# Reading a minibinder's interface with cobalamin adenosyltransferase

The target is a bacterial cobalamin adenosyltransferase: MQSVIVKKSISAELADMIIKSAIAAAIAVKKYMVIAIVDESGHLKTFHRMDGSALISIEVAQIKAYSAVANAWGFATHEIFEQSQKSPATKVGIPLLPNYTVLGGGFPIRVDGNIVGGIGVSGGSIEEDISIAQAALEIIK

The starting binder has 65 residues: MSEREIKEKSKEAAKEFKRRVAGRRVVAPIQDVVRKDGSLYARFIYVEKSEKGKLRARYMEIRID

Modelled complex:
Amino acid sequence: MQSVIVKKSISAELADMIIKSAIAAAIAVKKYMVIAIVDESGHLKTFHRMDGSALISIEVAQIKAYSAVANAWGFATHEIFEQSQKSPATKVGIPLLPNYTVLGGGFPIRVDGNIVGGIGVSGGSIEEDISIAQAALEIIK
Amino acid sequence: MSEREIKEKSKEAAKEFKRRVAGRRVVAPIQDVVRKDGSLYARFIYVEKSEKGKLRARYMEIRID
């Protein structure tokens, strides 16, 4: 009988690389972002608030990062939005969940097929937030 | 290696980085120092933009010790 499970969690070193990659991407498009990284259990691992970012992005980046891990299916937050549209109950119910969002810009962090954490980016348009998160995750490849 | 020596070697590494990326579309490099397998590296995290406008983060490490 196996009495425990092993969960793989993002290292501080990788979280640091991803955060810095997201900052570089935000600078490249001349936008001020808040970036949050959570571990595999949704707990904040690292956080960066660029000068000039909106105050609401402080909370929204963290919620996006959490939402990308909490779904357990490996969906980015914009993909959760798409799934939510398939049923009236989820379409109405998911946006009403506390501490959860379907706003694009949240992505699971994958290493060797394992979801080890999540990233959330907030501060631009939804498309910019998504693009920056995707660009940052390219550092893993 | 002293903090002073790390700073000096990091400046040399920055010149080498610029040579290696000369002619490429590199934006917003961030530089720090990391230790890997007992050696010190200047690490450069930067962004490349594709023809379609897609951003991709990349990195380069140059040994400084």

The site lies on two helical stretches of the target. One displays Ala24, Ala25 and Ala28 beside Met17, Ser21 and the charged Asp16 and Lys20, while the other carries Ala135, Glu138 and Ile139. The binder lays three strands against them.

All structures and effects on binding here are computed, and none has been tested experimentally. Each mutant is built on, and compared with, the current lead, which is initially the starting binder. Swaps always refer to binder residues.

## 1. Positions 27 and 43

With valine 27 to leucine and arginine 43 to alanine, predicted affinity decreases. Leu27 touches target Ala28 just as valine does, but Ala43 cannot keep arginine's salt bridge to target Asp16. Binder Ile30 also loses target Ile23 and Ala24. The missing charge pair is a plausible cause, though the swaps are not separated.

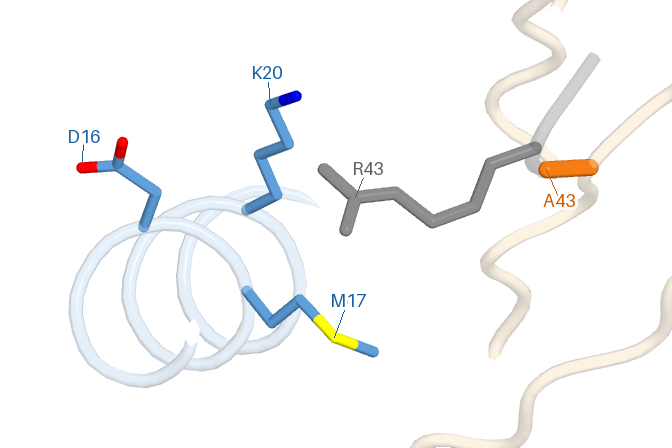
Arginine 43 to alanine near target Asp16, Met17 and Lys20, with the old side chain gray, the new one orange and target residues blue. These views use one predicted model apiece and draw its polar contacts as dashes; only those that persist from model to model count as bonds in the text.

## 2. Positions 3 and 31

For glutamate 3 to arginine with glutamine 31 to glutamate, modeled binding is about unchanged. Neither position has a steady target contact, before or after. Binder Arg43 moves from target Asp16 and Lys20 to Glu13 and Met17, apparently finding Glu13 an acceptable salt-bridge partner.

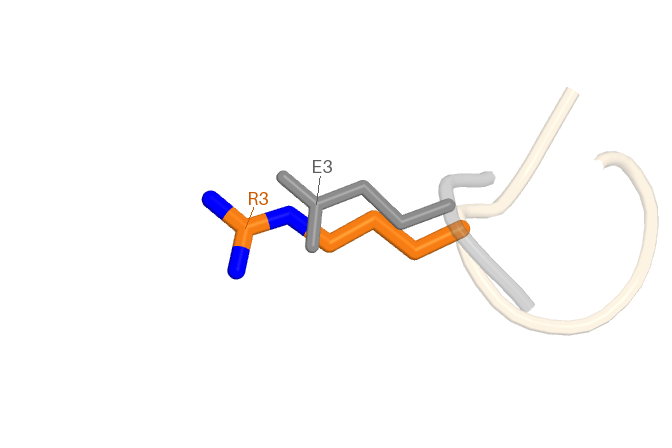
Glutamate 3 to arginine, with no target residue near enough to draw.

## 3. Positions 43 and 45

Arginine 43 to isoleucine plus isoleucine 45 to methionine brings a large drop in predicted binding. No reliable bound arrangement emerges, so new contacts cannot be read. The pair removes the charge facing target Asp16 and reshapes the side chain against Lys20 and Ser21, and either could matter.

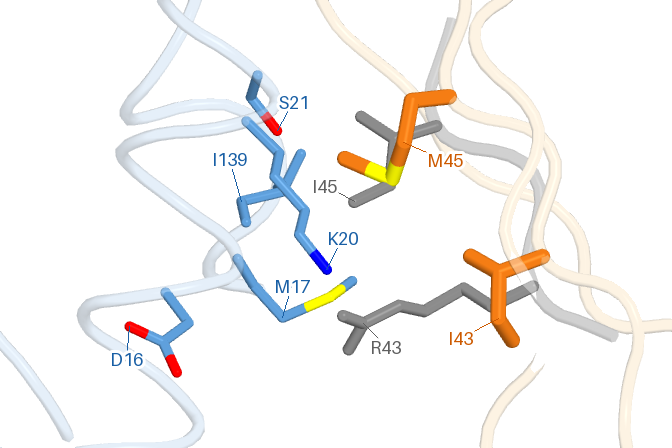
Arginine 43 to isoleucine and isoleucine 45 to methionine, near target Asp16, Met17, Lys20, Ser21 and Ile139.

## 4. Positions 10 and 40

If the binder takes serine 10 to alanine and leucine 40 to valine, the complex is expected to be about as stable as before. Both positions stay out of steady contact with the target. Binder Arg43 again trades target Asp16 for Glu13 and picks up Met17.

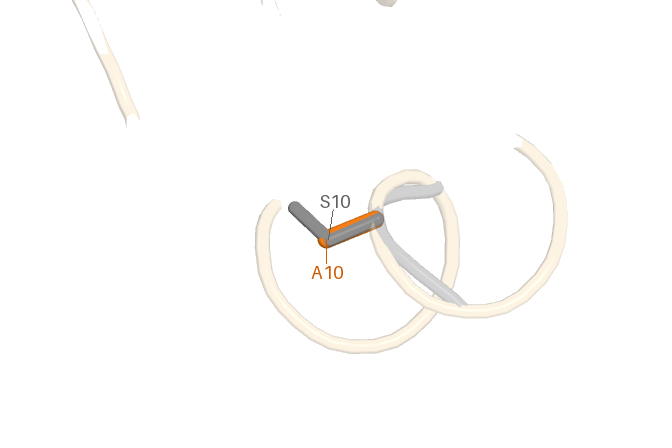
Serine 10 to alanine, with no target residue within drawing range.

## 5. Positions 30 and 45

In the mutant with isoleucine 30 to arginine and isoleucine 45 to leucine, predicted recognition is poorer. Ile30 rests on target Lys20, Ile23 and Ala24, whereas Arg30 only grazes Ile23 and Ile27. A charged group probably suits this largely nonpolar patch badly. Leu45 keeps target Lys20 and Ser21, but cannot be cleared of blame. Elsewhere, binder Arg43 loses its bridge to target Asp16, and binder Ala57 loses target Ile139.

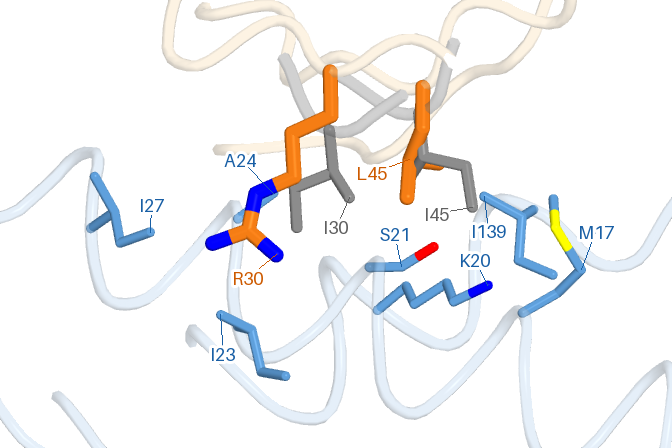
Isoleucine 30 to arginine and isoleucine 45 to leucine, with target residues including Lys20, Ser21, Ile23, Ala24 and Ile27.

## 6. Positions 27 and 57

Carrying valine 27 to leucine and alanine 57 to lysine, the binder is predicted to bind far worse than the current lead. It has no convincing placement on the target. In the lead, Ala57 sits against target Ser21 and Ile139 and makes a backbone hydrogen bond with Ala135. A long, charged lysine may not fit there, although Leu27 could contribute too.

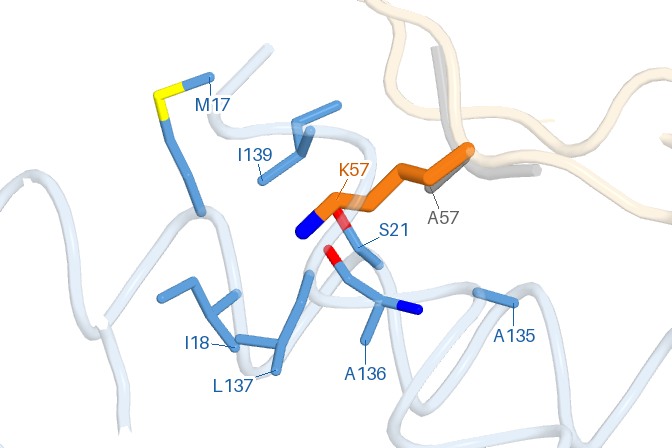
Alanine 57 to lysine, overlaid on the lead's pose near target Met17, Ser21, Ala135 and Ile139.

## 7. Positions 27 and 58

After valine 27 to threonine and arginine 58 to histidine, predicted affinity is roughly maintained. Threonine, similar in shape to valine, still meets target Ala28. Arg58 only brushes target Glu138 and Ile139, and histidine brushes Ile139, so little seems at stake. Binder Ala28 loses target Ala24 and Ile27 without evident cost.

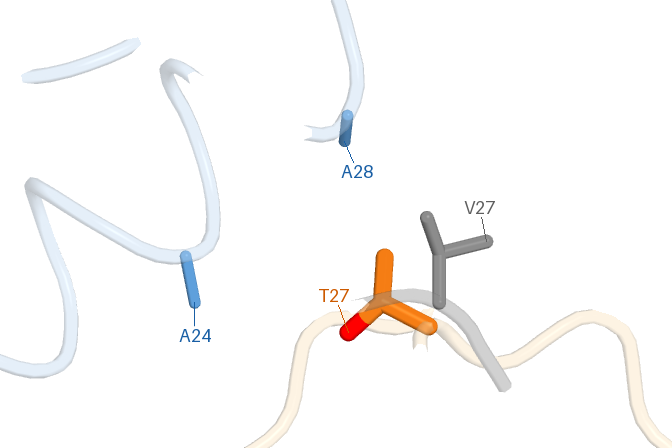
Valine 27 to threonine beside target Ala24 and Ala28.

## 8. Positions 45 and 59

For isoleucine 45 to lysine with tyrosine 59 to aspartate, modeled binding deteriorates sharply. The complex cannot be placed with confidence. In the lead, Ile45 lies against target Lys20 and Ser21, and Tyr59 covers Met17 and Ile139. Likely problems are a positive charge beside Lys20 and a small acid replacing a ring on a greasy surface.

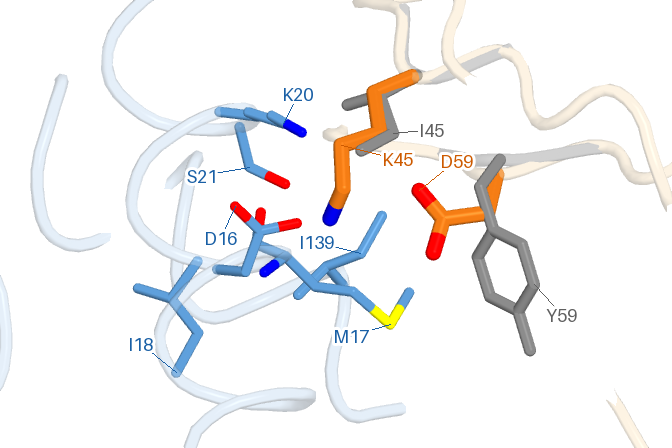
Isoleucine 45 to lysine and tyrosine 59 to aspartate, overlaid on the lead's pose near target Met17, Lys20, Ser21 and Ile139.

## 9. Position 54

Lysine 54 to arginine makes little difference to predicted binding. The charge is conserved, and neither side chain holds a steady target contact. The starting binder remains the lead.

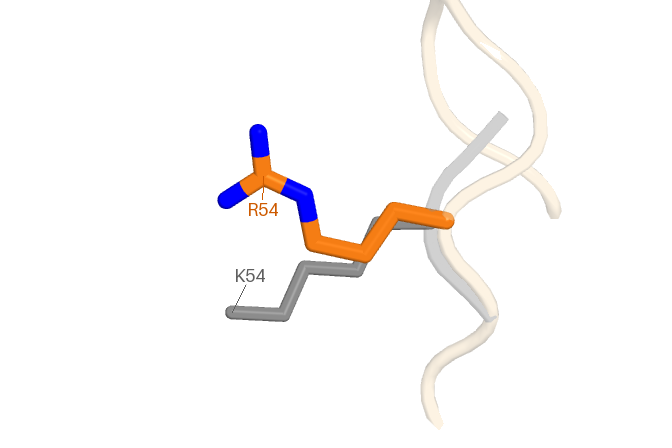
Lysine 54 to arginine, with no target residue close enough to show.

## 10. Position 47

If the binder takes valine 47 to isoleucine, the complex is expected to be more stable. Both side chains meet target Ala24, Ala25 and Ala28, and binder Ala28 now also touches target Ala28. Alanines leave a shallow nonpolar surface on a helix, which isoleucine's extra carbon probably fills better while keeping the branching that suits a strand. This mutant becomes the current lead.

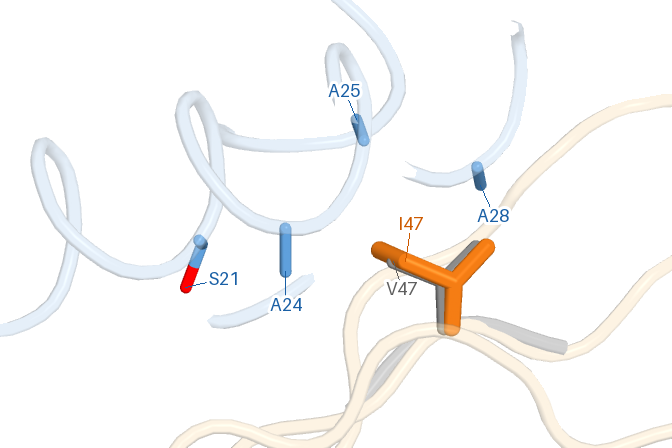
Valine 47 to isoleucine against target Ser21, Ala24, Ala25 and Ala28.

## 11. Position 43

With arginine 43 to tyrosine, predicted recognition is much poorer. The ring touches target Met17, but the salt bridge to Asp16 is gone. Ending the like-charge approaches of Arg43 to target Lys20 and of binder Asp32 to target Asp16 does not compensate. This lone swap shows that position 43 matters, probably through its charge, though the ring's bulk may add to the cost.

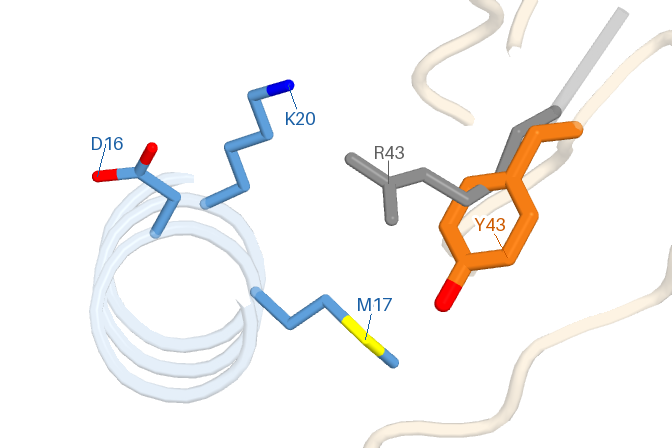
Arginine 43 to tyrosine near target Asp16, Met17 and Lys20.

## 12. Positions 29 and 54

Carrying proline 29 to methionine and lysine 54 to arginine, the binder is predicted to bind better than the current lead. Neither position steadily touches the target, so contacts do not explain the gain. Arg54 alone is neutral in mutant 9, which points toward Met29. Replacing proline may allow a more regular strand beside binder Ala28 and Ile30. Both swaps carry forward.

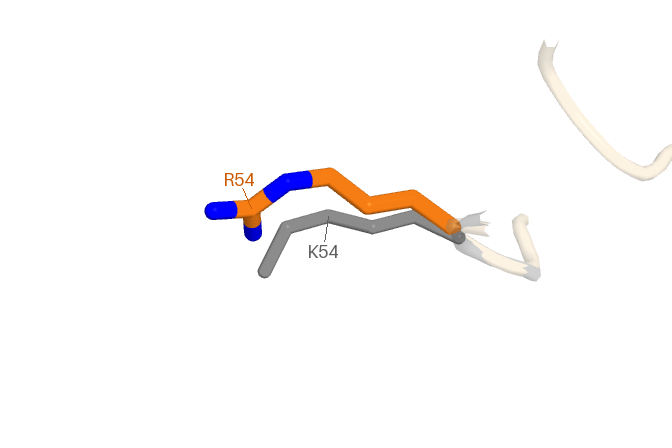
Lysine 54 to arginine, with no target residue near enough to appear.

## 13. Positions 40 and 55

Following leucine 40 to isoleucine and leucine 55 to methionine, predicted affinity increases. Leu55 only skims target Ala28, Val29, Ser131 and Ala135, whereas Met55 settles against Val29, Ser131, Ile132 and Ala135. Its longer, flexible chain seems to reach between the helices. Ile40 has no steady target contact, making Met55 the likelier contributor, though it is never tested alone. Binder Ile47 gives up target Ala28. Both swaps join the lead.

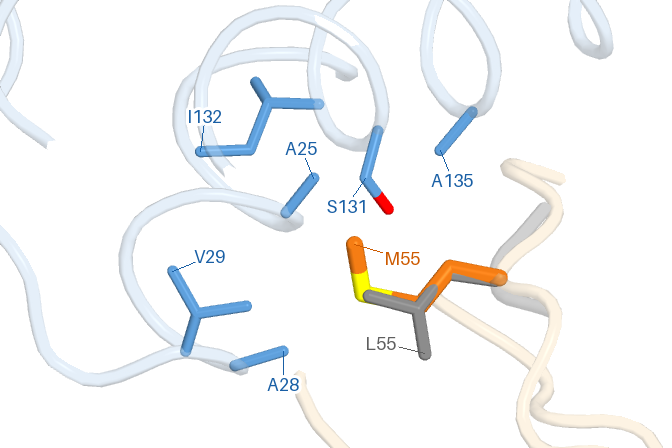
Leucine 55 to methionine among target Ala25, Ala28, Val29, Ser131, Ile132 and Ala135.

## 14. Position 54

For arginine 54 to lysine, modeled binding stays about the same. Lysine makes only glancing contact with target Glu138. This reversal supports Met29 as the useful swap in mutant 12. The lead keeps Arg54.

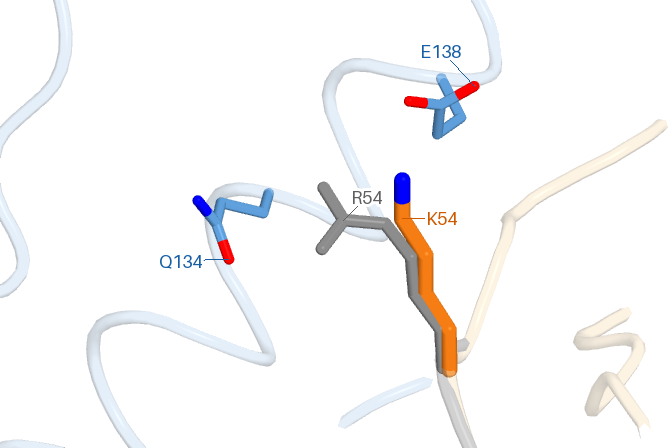
Arginine 54 to lysine near target Gln134 and Glu138.

## 15. Positions 43 and 56

Arginine 43 to methionine with arginine 56 to glutamine lowers predicted binding. Met43 keeps arginine's contact with target Met17 but loses the bridge to Asp16. Gln56 still lies against target Glu138, now without an opposite charge. Either loss could matter, and a new contact between binder Ile45 and target Met17 does not make up the difference.

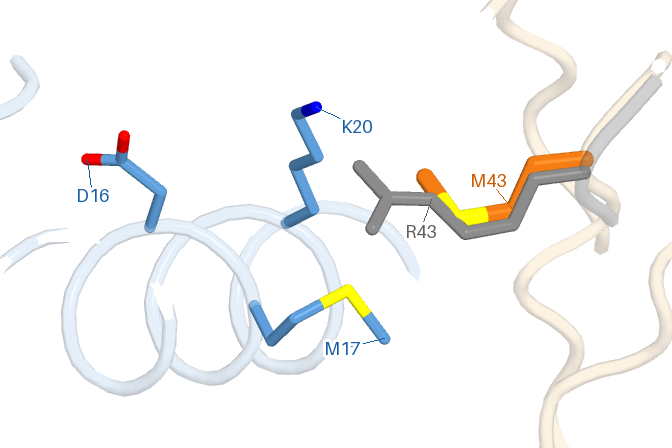
Arginine 43 to methionine beside target Asp16, Met17 and Lys20.

## 16. Positions 30 and 32

If the binder takes isoleucine 30 to methionine and aspartate 32 to alanine, the complex is expected to be far less stable. Met30 keeps target Lys20 and adds Ile23, but Ala32 loses aspartate's salt bridge to Lys20. Binder Arg43 also shifts to target Glu13, a move tolerated in earlier mutants. The lost Lys20 bridge is therefore the main suspect, though Met30 may share responsibility.

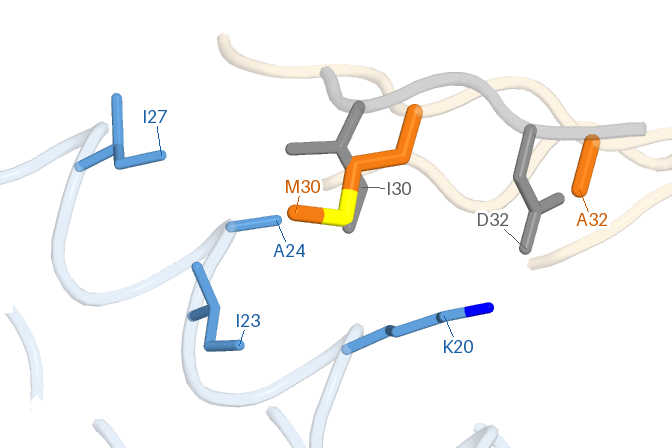
Isoleucine 30 to methionine and aspartate 32 to alanine, near target Lys20, Ile23, Ala24 and Ile27.

## 17. Positions 47 and 57

With isoleucine 47 to arginine and alanine 57 to valine, predicted recognition is far poorer. No dependable bound model results. Arginine would bring a charge onto target Ala24 and Ala25, and valine would add bulk beside Ser21 and Ile139. Either could keep the strands from seating.

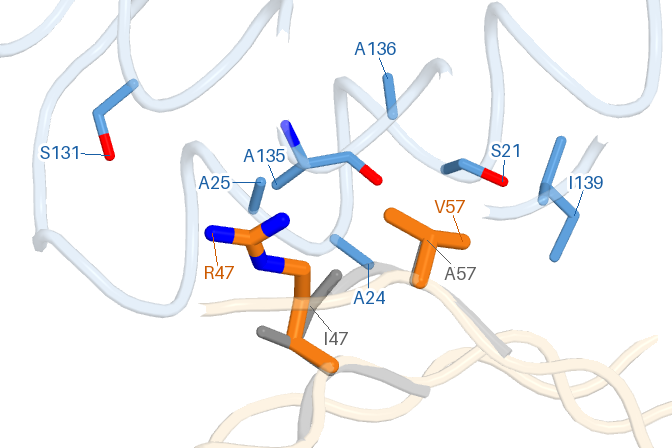
Isoleucine 47 to arginine and alanine 57 to valine, overlaid on the lead's pose near target Ser21, Ala24, Ala25, Ala135 and Ile139.

## 18. Position 57

Carrying alanine 57 to proline, the binder is predicted to bind worse than the current lead. Proline touches target Ala135, Glu138 and Ile139, but loses Ser21 and the backbone hydrogen bond to Ala135, consistent with its lack of an amide hydrogen. Binder Met55 also loses target Ser131 and Ile132, and binder Arg56 loses Glu138, suggesting that the strand shifts. Binder Ile47 regains target Ala28, but the swap is not kept.

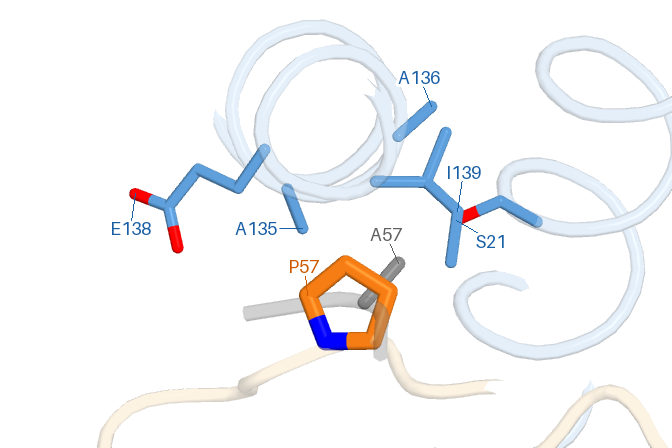
Alanine 57 to proline among target Ser21, Ala135, Ala136, Glu138 and Ile139.

## The final design and its interface

The best design overall is mutant 13: MSEREIKEKSKEAAKEFKRRVAGRRVVAMIQDVVRKDGSIYARFIYIEKSEKGRMRARYMEIRID

It carries Met29, Ile40, Ile47, Arg54 and Met55. Its predicted binding is far better than the starting binder's, and its interface is modeled with confidence.

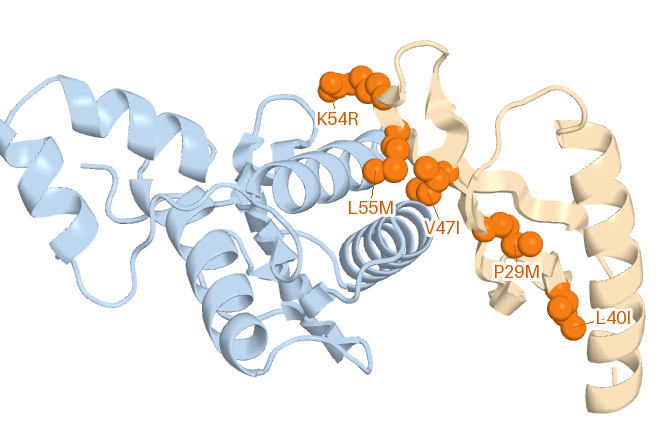
The final complex, with the target pale blue, the binder pale orange and side chains that differ from the start as orange spheres.

The predictions favor close nonpolar contact with the target's helices: binder Ile47 on Ala24 and Ala25, and Met55 reaching Val29, Ser131, Ile132 and Ala135. They favor keeping binder Ile30 and Ile45 against target Lys20, and Tyr59 over Met17 and Ile139, though these positions are only changed in pairs. Binder position 57 appears to need a small residue that preserves the backbone hydrogen bond to target Ala135.

Beside this patch, the models favor complementary charges, with binder Arg43 facing target Asp16 and, less directly supported, binder Asp32 facing target Lys20. They disfavor removing those charges, putting charged side chains at positions 30, 45, 47, 57 or 59, and adding bulk at 57. Proline is best avoided at 57, and probably at 29 as well.